Substitutions in an antibody Fv designed against an Ideonella cupin protein

The target is a cupin domain-containing protein from Ideonella sp., possibly just one domain of it. Both the structures and the binding effects described here are computed predictions, not measurements.

Target sequence: MSQATPAVIRFDPAPAAAPEIDHPRPERREVGDPERRTWVLYDNAAEGLATGIWECDPGQWKIEFGPREHEYFIVLDGLCRVHDAAGRVESFGPGQAVFLPPNFKGSFEVVERMRKHFVIVER

Starting design: VH: EVQLVESGGGLVQPGGSLRLSCAASGFAWILTNLDWVRQAPGKGLEWVADVEGRRLKTIYNQRFKGRFTLSVDRSKNTLYLQMNSLRAEDTAVYYCARGHYDSSIFNYWGQGTLVTVSS VL: DIQMTQSPSSLSASVGDRVTITCKASQDIERYLAWYQQKPGKAPKLLIYSASKLQTGVPSRFSGSGSGTDFTLTISSLQPEDFATYYCQQDYSRLVTFGQGTKVEIK

Co-folded model of the target and the binder:
Amino acid sequence: MSQATPAVIRFDPAPAAAPEIDHPRPERREVGDPERRTWVLYDNAAEGLATGIWECDPGQWKIEFGPREHEYFIVLDGLCRVHDAAGRVESFGPGQAVFLPPNFKGSFEVVERMRKHFVIVER
Amino acid sequence: EVQLVESGGGLVQPGGSLRLSCAASGFAWILTNLDWVRQAPGKGLEWVADVEGRRLKTIYNQRFKGRFTLSVDRSKNTLYLQMNSLRAEDTAVYYCARGHYDSSIFNYWGQGTLVTVSS
Amino acid sequence: DIQMTQSPSSLSASVGDRVTITCKASQDIERYLAWYQQKPGKAPKLLIYSASKLQTGVPSRFSGSGSGTDFTLTISSLQPEDFATYYCQQDYSRLVTFGQGTKVEIK
Repeated sequence: MSQATPAVIRFDPAPAAAPEIDHPRPERREVGDPERRTWVLYDNAAEGLATGIWECDPGQWKIEFGPREHEYFIVLDGLCRVHDAAGRVESFGPGQAVFLPPNFKGSFEVVERMRKHFVIVER
Repeated sequence: EVQLVESGGGLVQPGGSLRLSCAASGFAWILTNLDWVRQAPGKGLEWVADVEGRRLKTIYNQRFKGRFTLSVDRSKNTLYLQMNSLRAEDTAVYYCARGHYDSSIFNYWGQGTLVTVSS
Repeated sequence: DIQMTQSPSSLSASVGDRVTITCKASQDIERYLAWYQQKPGKAPKLLIYSASKLQTGVPSRFSGSGSGTDFTLTISSLQPEDFATYYCQQDYSRLVTFGQGTKVEIK
């Protein structure tokens, strides 16, 4: 197969493609039953990497990262809170970035319908 | 474009073994769940097993525990189903199906591969 | 396991008819229910998810309703291409279960 020249990928604020839709599973749900919408704009399965756009309605659910899971995201709109295992709570709004490290355990709260750009890596 | 292609079906005697493959492409592996669902001739759908693409955590229909094993090769985008100690009741079309990360709603299906267990 | 019971097992209807299929769960599954269409020799196709949400590309004559334990799939005006078997499925639990199916035959 001939190799195509790589091109940059625009994170379009109004993606044309339909998103993948899910909800937190019932056993991890803490508040509400929020719809989550994901547009994957690039992925490399061999490297365990995916990046794209994510939106979520208000709600809260438990999260627990494995020993090789990493996530960076920046909030574009709305408001979220990250609750850690010690009960500490941090809020993030537009323009603020977050790194969720391996083994992180806590909860993700969406206070106002939000949008983020994310990069997830799991080696 | 999402594609799921099953292979490895065929005729096998009772007590035998068979390994099915599902070549999966066109989606972010770590943001997906992959499942096997089977359908015996003239019968309904029966869920077999699931693997979470992110942590490779598996869960099985209890009916198959100890006889069927999932494994994954992310570098080849391939899900495997190892089936051992096969019985006549395992005769079915085996489908590979895909849902998004936290969902077992199957928005993509392969065409299936037929497994026939008979003497 | 959560049991899913469909009714009826089969039905015959004419083009243009309103068709209703029901699905009952053995416990409260909230709205974690999907409907699939399967034609002979083909893989199932997702129609409805979250009890009432229409999958992209599915005609608007299909609709779903219900929550808790009782769910309904409705085809408002049956078309010749709707001749198929329909399955409900819960994903409230990762231990997925399907209903036994409802075969829709066109007179």

Residues are numbered sequentially along each chain, without an antibody numbering scheme. In the starting model, heavy I30 and L31 in CDR-H1 lie on a nonpolar patch formed by target G48, L49, A50, F118 and I120. Heavy R54 and R55 in CDR-H2 pair with target E69. In CDR-H3, heavy H100 rests on target E20, D22 and T38, while heavy D102 bridges target R28 and R36. The light chain meets the target mainly between P24 and E35. Each mutant is built on and compared with the baseline, the best design up to that point.

What does heavy I30Q/D102Q do? Heavy I30 sits on target G48, L49, A50 and I120, and heavy D102 forms salt bridges with target R28 and R36.

Result: The mutant ranks far lower than the starting design. Heavy Q30 trades its packing for a hydrogen bond to the target L49 backbone, and heavy Q102 only leans on target R25. Neutral amides probably replace neither the nonpolar surface nor the charge.

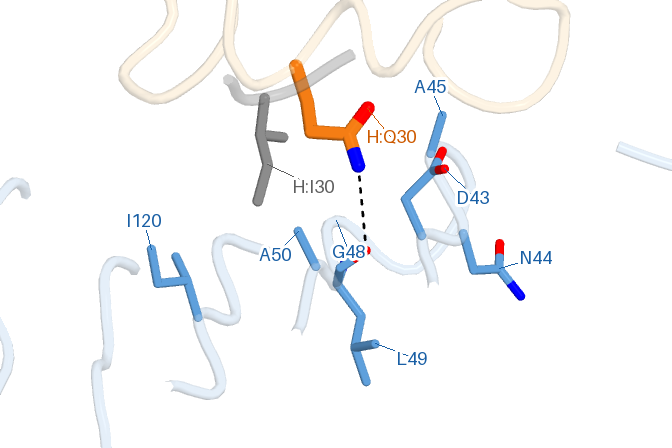
Heavy I30Q near target G48, L49, A50 and I120, with the old side chain in gray, the new one in orange and target residues in blue. Each close-up shows one of several predicted models, with close polar atoms joined by dashes; the text counts only contacts that most of the models share.

How does heavy I30L/Y101G fare? Heavy I30 covers the nonpolar patch, whereas heavy Y101 in CDR-H3 only grazes target D22, R28 and R36.

Result: This pair is predicted to be beneficial and becomes the baseline. Heavy L30 touches the same residues as isoleucine, heavy L31 shifts from target A50 to V40, and heavy H100 gains target I21. Leucine may fit better, or removing a little-used ring may let CDR-H3 settle.

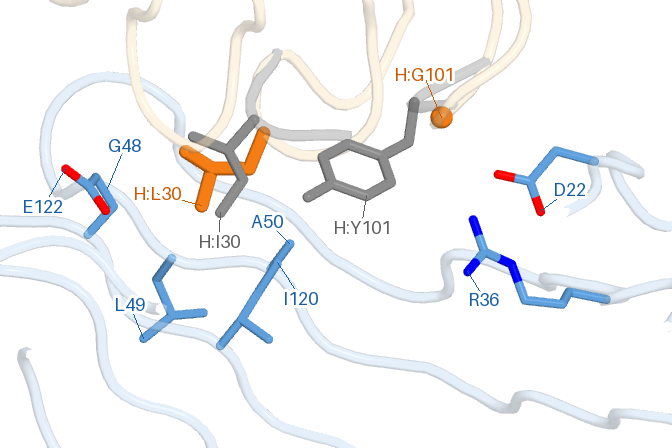
Heavy I30L/Y101G with target D22, R36, L49, A50 and I120.

What happens with heavy R55Y and light Y32F? Heavy R55 pairs with target E69 and hydrogen-bonds to the target E64 backbone. Light Y32 in CDR-L1 lies against target P26 and hydrogen-bonds to target R29 and D33.

Result: The predicted effect is strongly deleterious. Heavy Y55 merely rests on target E64, and light F32 keeps only target P26. The lost charge and the lost hydroxyl may both contribute.

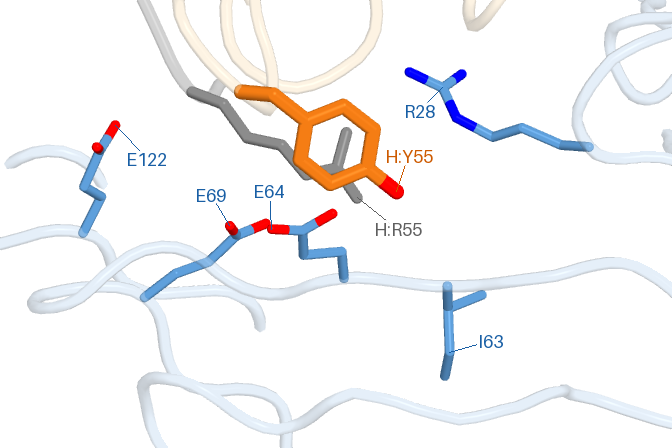
Heavy R55Y near target E64 and E69.

What about heavy L30I with light Y92L? Heavy L30 spans target G48, L49, A50 and I120. Light Y92 in CDR-L3 touches target P26, and its backbone bonds to target R25.

Result: It ranks lower. Light L92 preserves both interactions, but heavy I30 reaches only target A50, and heavy H100 loses much of its packing. Isoleucine, which branches closer to the backbone, may suit this baseline less well, though the light substitution could share the blame.

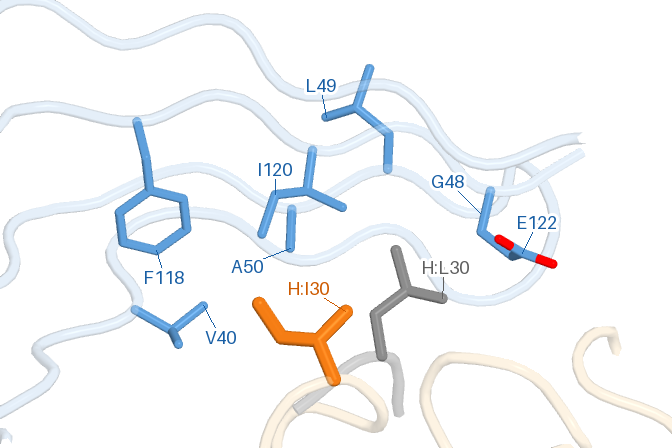
Heavy L30I near target G48, L49, A50 and I120.

How does light Y32T/Y92A compare? Both tyrosines lie against target P26, and light Y32 also bonds to target R29 and D33.

Result: The pair is predicted to be deleterious. Light T32 has no lasting contact, and light A92 retains just the backbone bond to target R25. These short side chains leave the proline uncovered, a plausible cost since its ring packs well against aromatics.

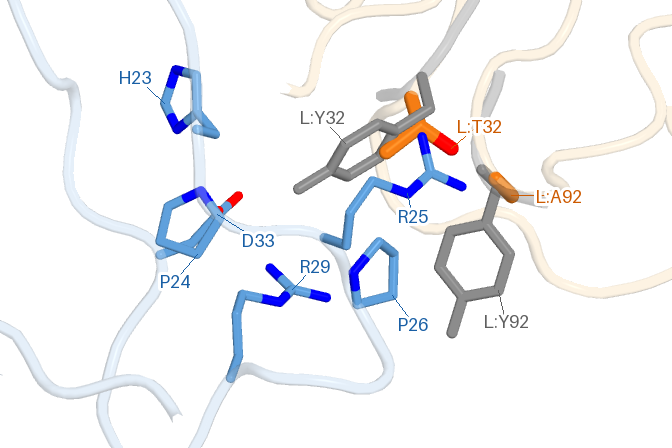
Light Y32T/Y92A with target R25, P26, R29 and D33.

What follows from heavy R55D and light R31Y? Heavy R55 forms a salt bridge with target E69, and light R31 in CDR-L1 forms one with target D33.

Result: The mutant ranks below the baseline. Light Y31 still meets target D33 through packing and a hydrogen bond, while heavy D55 only brushes target E122. An acid is probably a poor match for the target's glutamates here.

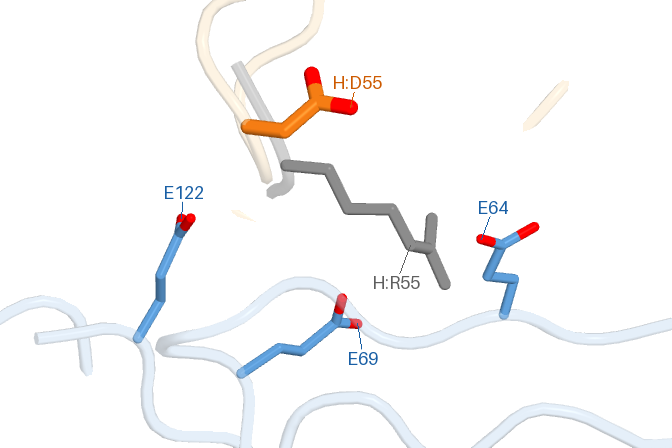
Heavy R55D near target E64, E69 and E122.

What is the effect of light R31S/S93D? Light R31 pairs with target D33, and light S93 in CDR-L3 makes only glancing contact with target R25.

Result: The pair is predicted to be neutral, and the baseline stays. Light S31 loses contact, and light D93 bonds to target R25 through its backbone, without a salt bridge. Either the light R31 bridge is worth little or the changes offset each other.

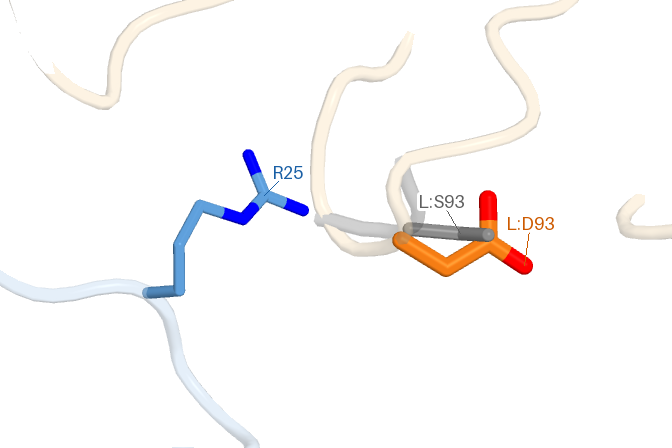
Light S93D beside target R25.

How does heavy R54D/D102P do? Heavy R54 touches target I120 and bridges target E69 and E71. Heavy D102 bridges target R28 and R36, and its backbone bonds to target D22 and R25.

Result: This mutant ranks lower. Heavy D54 puts a negative charge near target E69, and heavy P102 simply rests on target D22. Proline has neither a charge nor a backbone NH, so lost bonds probably add to the repulsion.

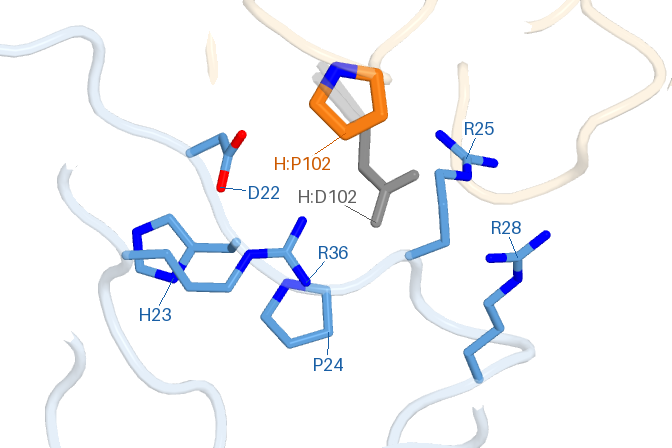
Heavy D102P with target D22, R25, R28 and R36.

What does heavy R54L/H100F bring? Heavy R54 contacts target E69, E71 and I120, and heavy H100 lies across target E20, I21, D22 and T38.

Result: It ranks higher and is carried forward as the baseline. Heavy L54 gives up the salt bridges and nestles against target I120 and E122. Heavy F100 leaves target I21 but extends to V40. Better nonpolar packing on the target's strands is a likely reason, although the share of each substitution is unknown.

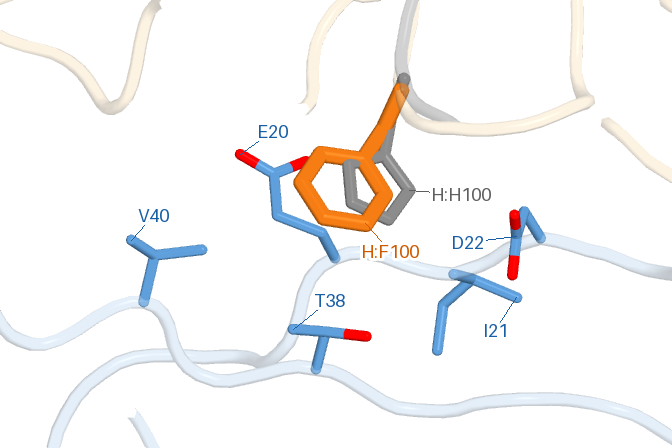
Heavy H100F over target E20, D22, T38 and V40.

What happens when heavy D102Q accompanies light E30K? Heavy D102 pairs with target R28 and R36. Light E30 in CDR-L1 pairs with target R29 but also sits near the like-charged target D33.

Result: The ranking falls far below the baseline. Heavy Q102 keeps the backbone bonds and hydrogen-bonds to target R36, while light K30 makes no sustained contact. Both acids' salt bridges are gone, which suggests that this arginine-rich stretch favors negative partners.

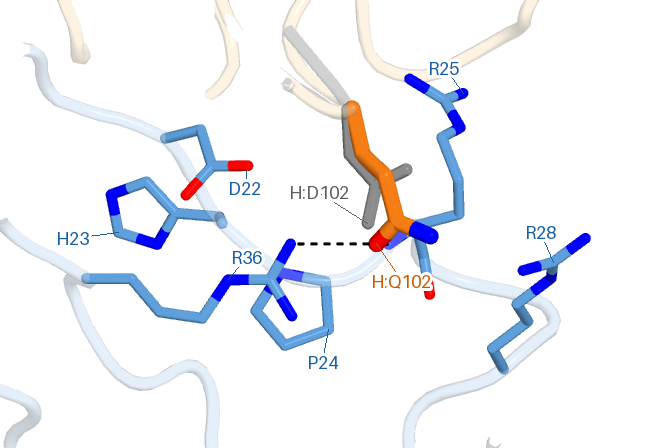
Heavy D102Q with target D22, R25, R28 and R36.

How does heavy F100Y/D102G fare? Heavy F100 covers target E20, D22, T38 and V40, and heavy D102 engages target R28 and R36.

Result: The prediction is deleterious. Heavy Y100 no longer reaches target V40, and heavy G102 keeps only the backbone bonds to target D22 and R25. The missing carboxylate is a likely cause, and the added hydroxyl may also be unwelcome near a valine.

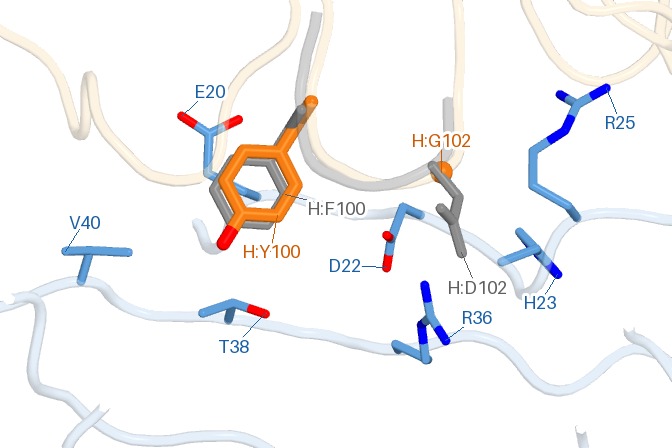
Heavy F100Y/D102G with target D22, R25, R36, T38 and V40.

What about light Y49N/D91N? Light Y49, a framework residue, touches target I21, and light D91 in CDR-L3 bonds to target R25 through its backbone.

Result: The ranking is essentially unchanged, so neither substitution is kept. Light N49 lets go of target I21, and light N91 preserves the backbone bond. Neither original side chain appears central to predicted binding.

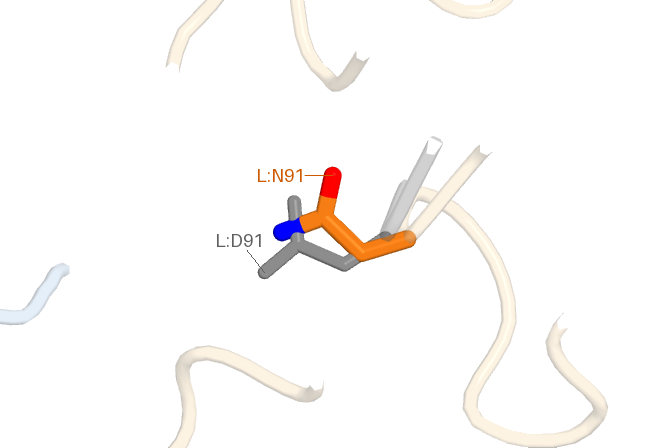
Light D91N, with no target residue near enough to draw.

What does heavy G53V/K57E do? Both positions are in CDR-H2, and neither is in regular contact with the target.

Result: The mutant ranks higher and becomes the baseline. The new residues also stay clear of the target. Elsewhere, heavy S103 gains a hydrogen bond to the target H23 backbone and light Y49 leaves target I21. The contacts do not explain the gain, which could involve loop shape or overall charge.

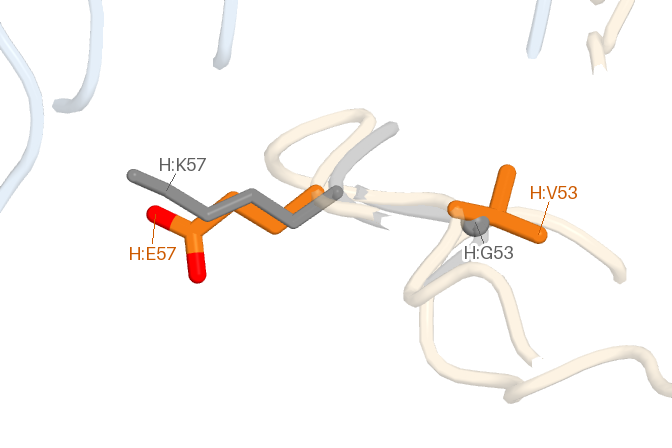
Heavy G53V/K57E, with no target residue near enough to draw.

How does heavy W29F/L54R compare? Heavy W29 in CDR-H1 rests on target A45 with a backbone bond to target D43, and heavy L54 touches target I120 and E122.

Result: It is predicted to be neutral and is not adopted. Heavy F29 reproduces the tryptophan's contacts. Heavy R54 bridges target E69 and E122 but leaves I120, and heavy R74 loses its own bridge to target E122. These gains and losses may roughly cancel.

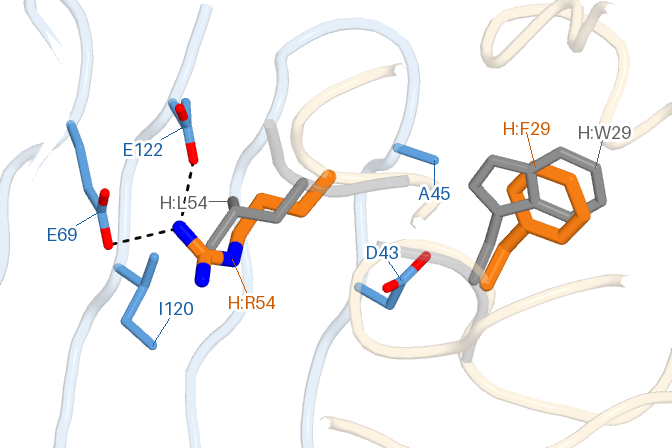
Heavy W29F/L54R with target D43, A45, E69, I120 and E122.

What is the effect of heavy L30Y/S103N? Heavy L30 lies on target G48, L49 and A50. Heavy S103 in CDR-H3 touches target D22 and bonds to the target H23 backbone.

Result: This pair ranks lower. Heavy N103 keeps the serine's contacts, but heavy Y30 leaves target G48 and L49 and extends to V40, F118 and I120, while heavy L54 loses target I120. The larger ring may crowd its neighbor off the patch.

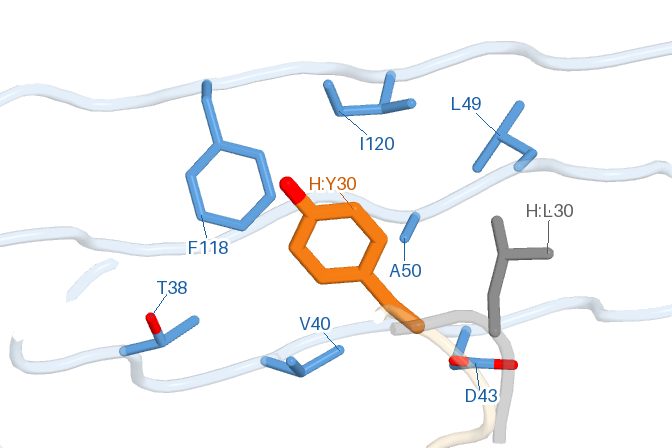
Heavy L30Y near target V40, L49, A50, F118 and I120.

What happens with heavy L54R and light Y32R? Heavy L54 contacts target I120 and E122, and light Y32 contacts target P26, R29 and D33.

Result: The mutant ranks about level with the baseline, which stays. Heavy R54 again bridges target E69 and E122. Light R32 still covers target P26 and bonds to the target P24 backbone, though it sits near the positive target R25. A long side chain with hydrogen-bond donors can apparently stand in for the tyrosine.

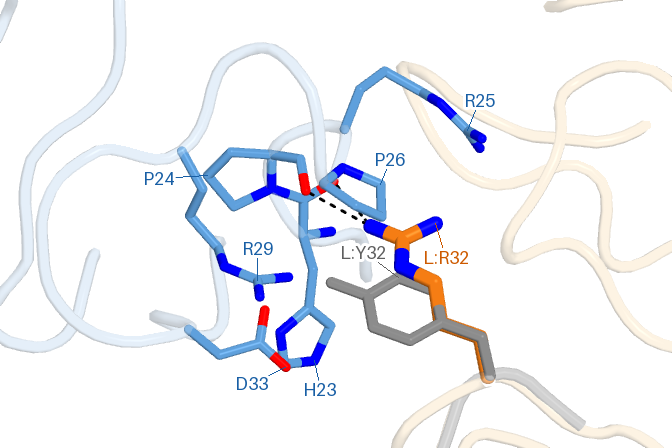
Light Y32R with target P24, R25, P26, R29 and D33.

How does heavy L54N with light E30Q fare? Heavy L54 sits against target I120 and E122, and light E30 forms a salt bridge with target R29.

Result: The substitutions are predicted to be deleterious together. Heavy N54 scarcely reaches target E122, and light Q30 has a hydrogen bond to target R29 in place of the bridge. Asparagine offers neither leucine's packing nor arginine's charge, which may explain part of the drop.

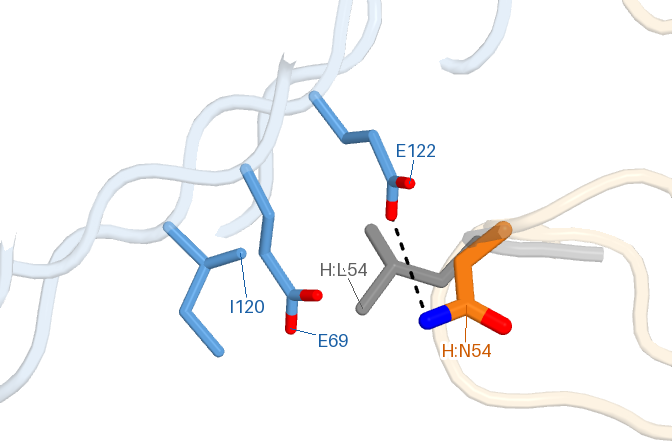
Heavy L54N near target E69, I120 and E122.

The best design overall carries heavy I30L/G53V/R54L/K57E/H100F/Y101G with the original light chain. It ranks far higher than the starting design, and its interface is predicted with confidence.

Final design: VH: EVQLVESGGGLVQPGGSLRLSCAASGFAWLLTNLDWVRQAPGKGLEWVADVEVLRLETIYNQRFKGRFTLSVDRSKNTLYLQMNSLRAEDTAVYYCARGFGDSSIFNYWGQGTLVTVSS VL: DIQMTQSPSSLSASVGDRVTITCKASQDIERYLAWYQQKPGKAPKLLIYSASKLQTGVPSRFSGSGSGTDFTLTISSLQPEDFATYYCQQDYSRLVTFGQGTKVEIK

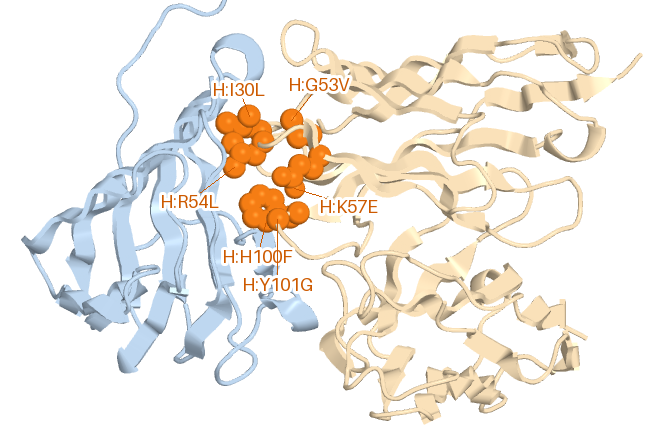
The final complex, with the target in pale blue, the binder in pale orange and the side chains that differ from the start as orange spheres.

What does this target want from a binder? Every mutant changes two positions, so the preferences are inferred from pairs. On the target's strands, the predictions favor nonpolar packing: leucine at heavy 30 against target G48, L49 and A50, with heavy L31 beside it, and phenylalanine at heavy 100 reaching target T38 and V40. Heavy 54 takes leucine or arginine. Heavy V53, E57 and G101 belong to favored pairs despite little or no direct contact.

Around that packing, the predictions favor matched charges: aspartate at heavy 102 for target R28 and R36, arginine at heavy 55 for target E69, and glutamate at light 30 for target R29. Light 32 suits a large side chain that covers target P26 and can hydrogen-bond.

The changes to avoid, on these predictions, are removing those charges, especially heavy D102, placing acids at heavy 54 or 55 or asparagine at heavy 54, putting glutamine or tyrosine at heavy 30, and shrinking both light-chain tyrosines around target P26.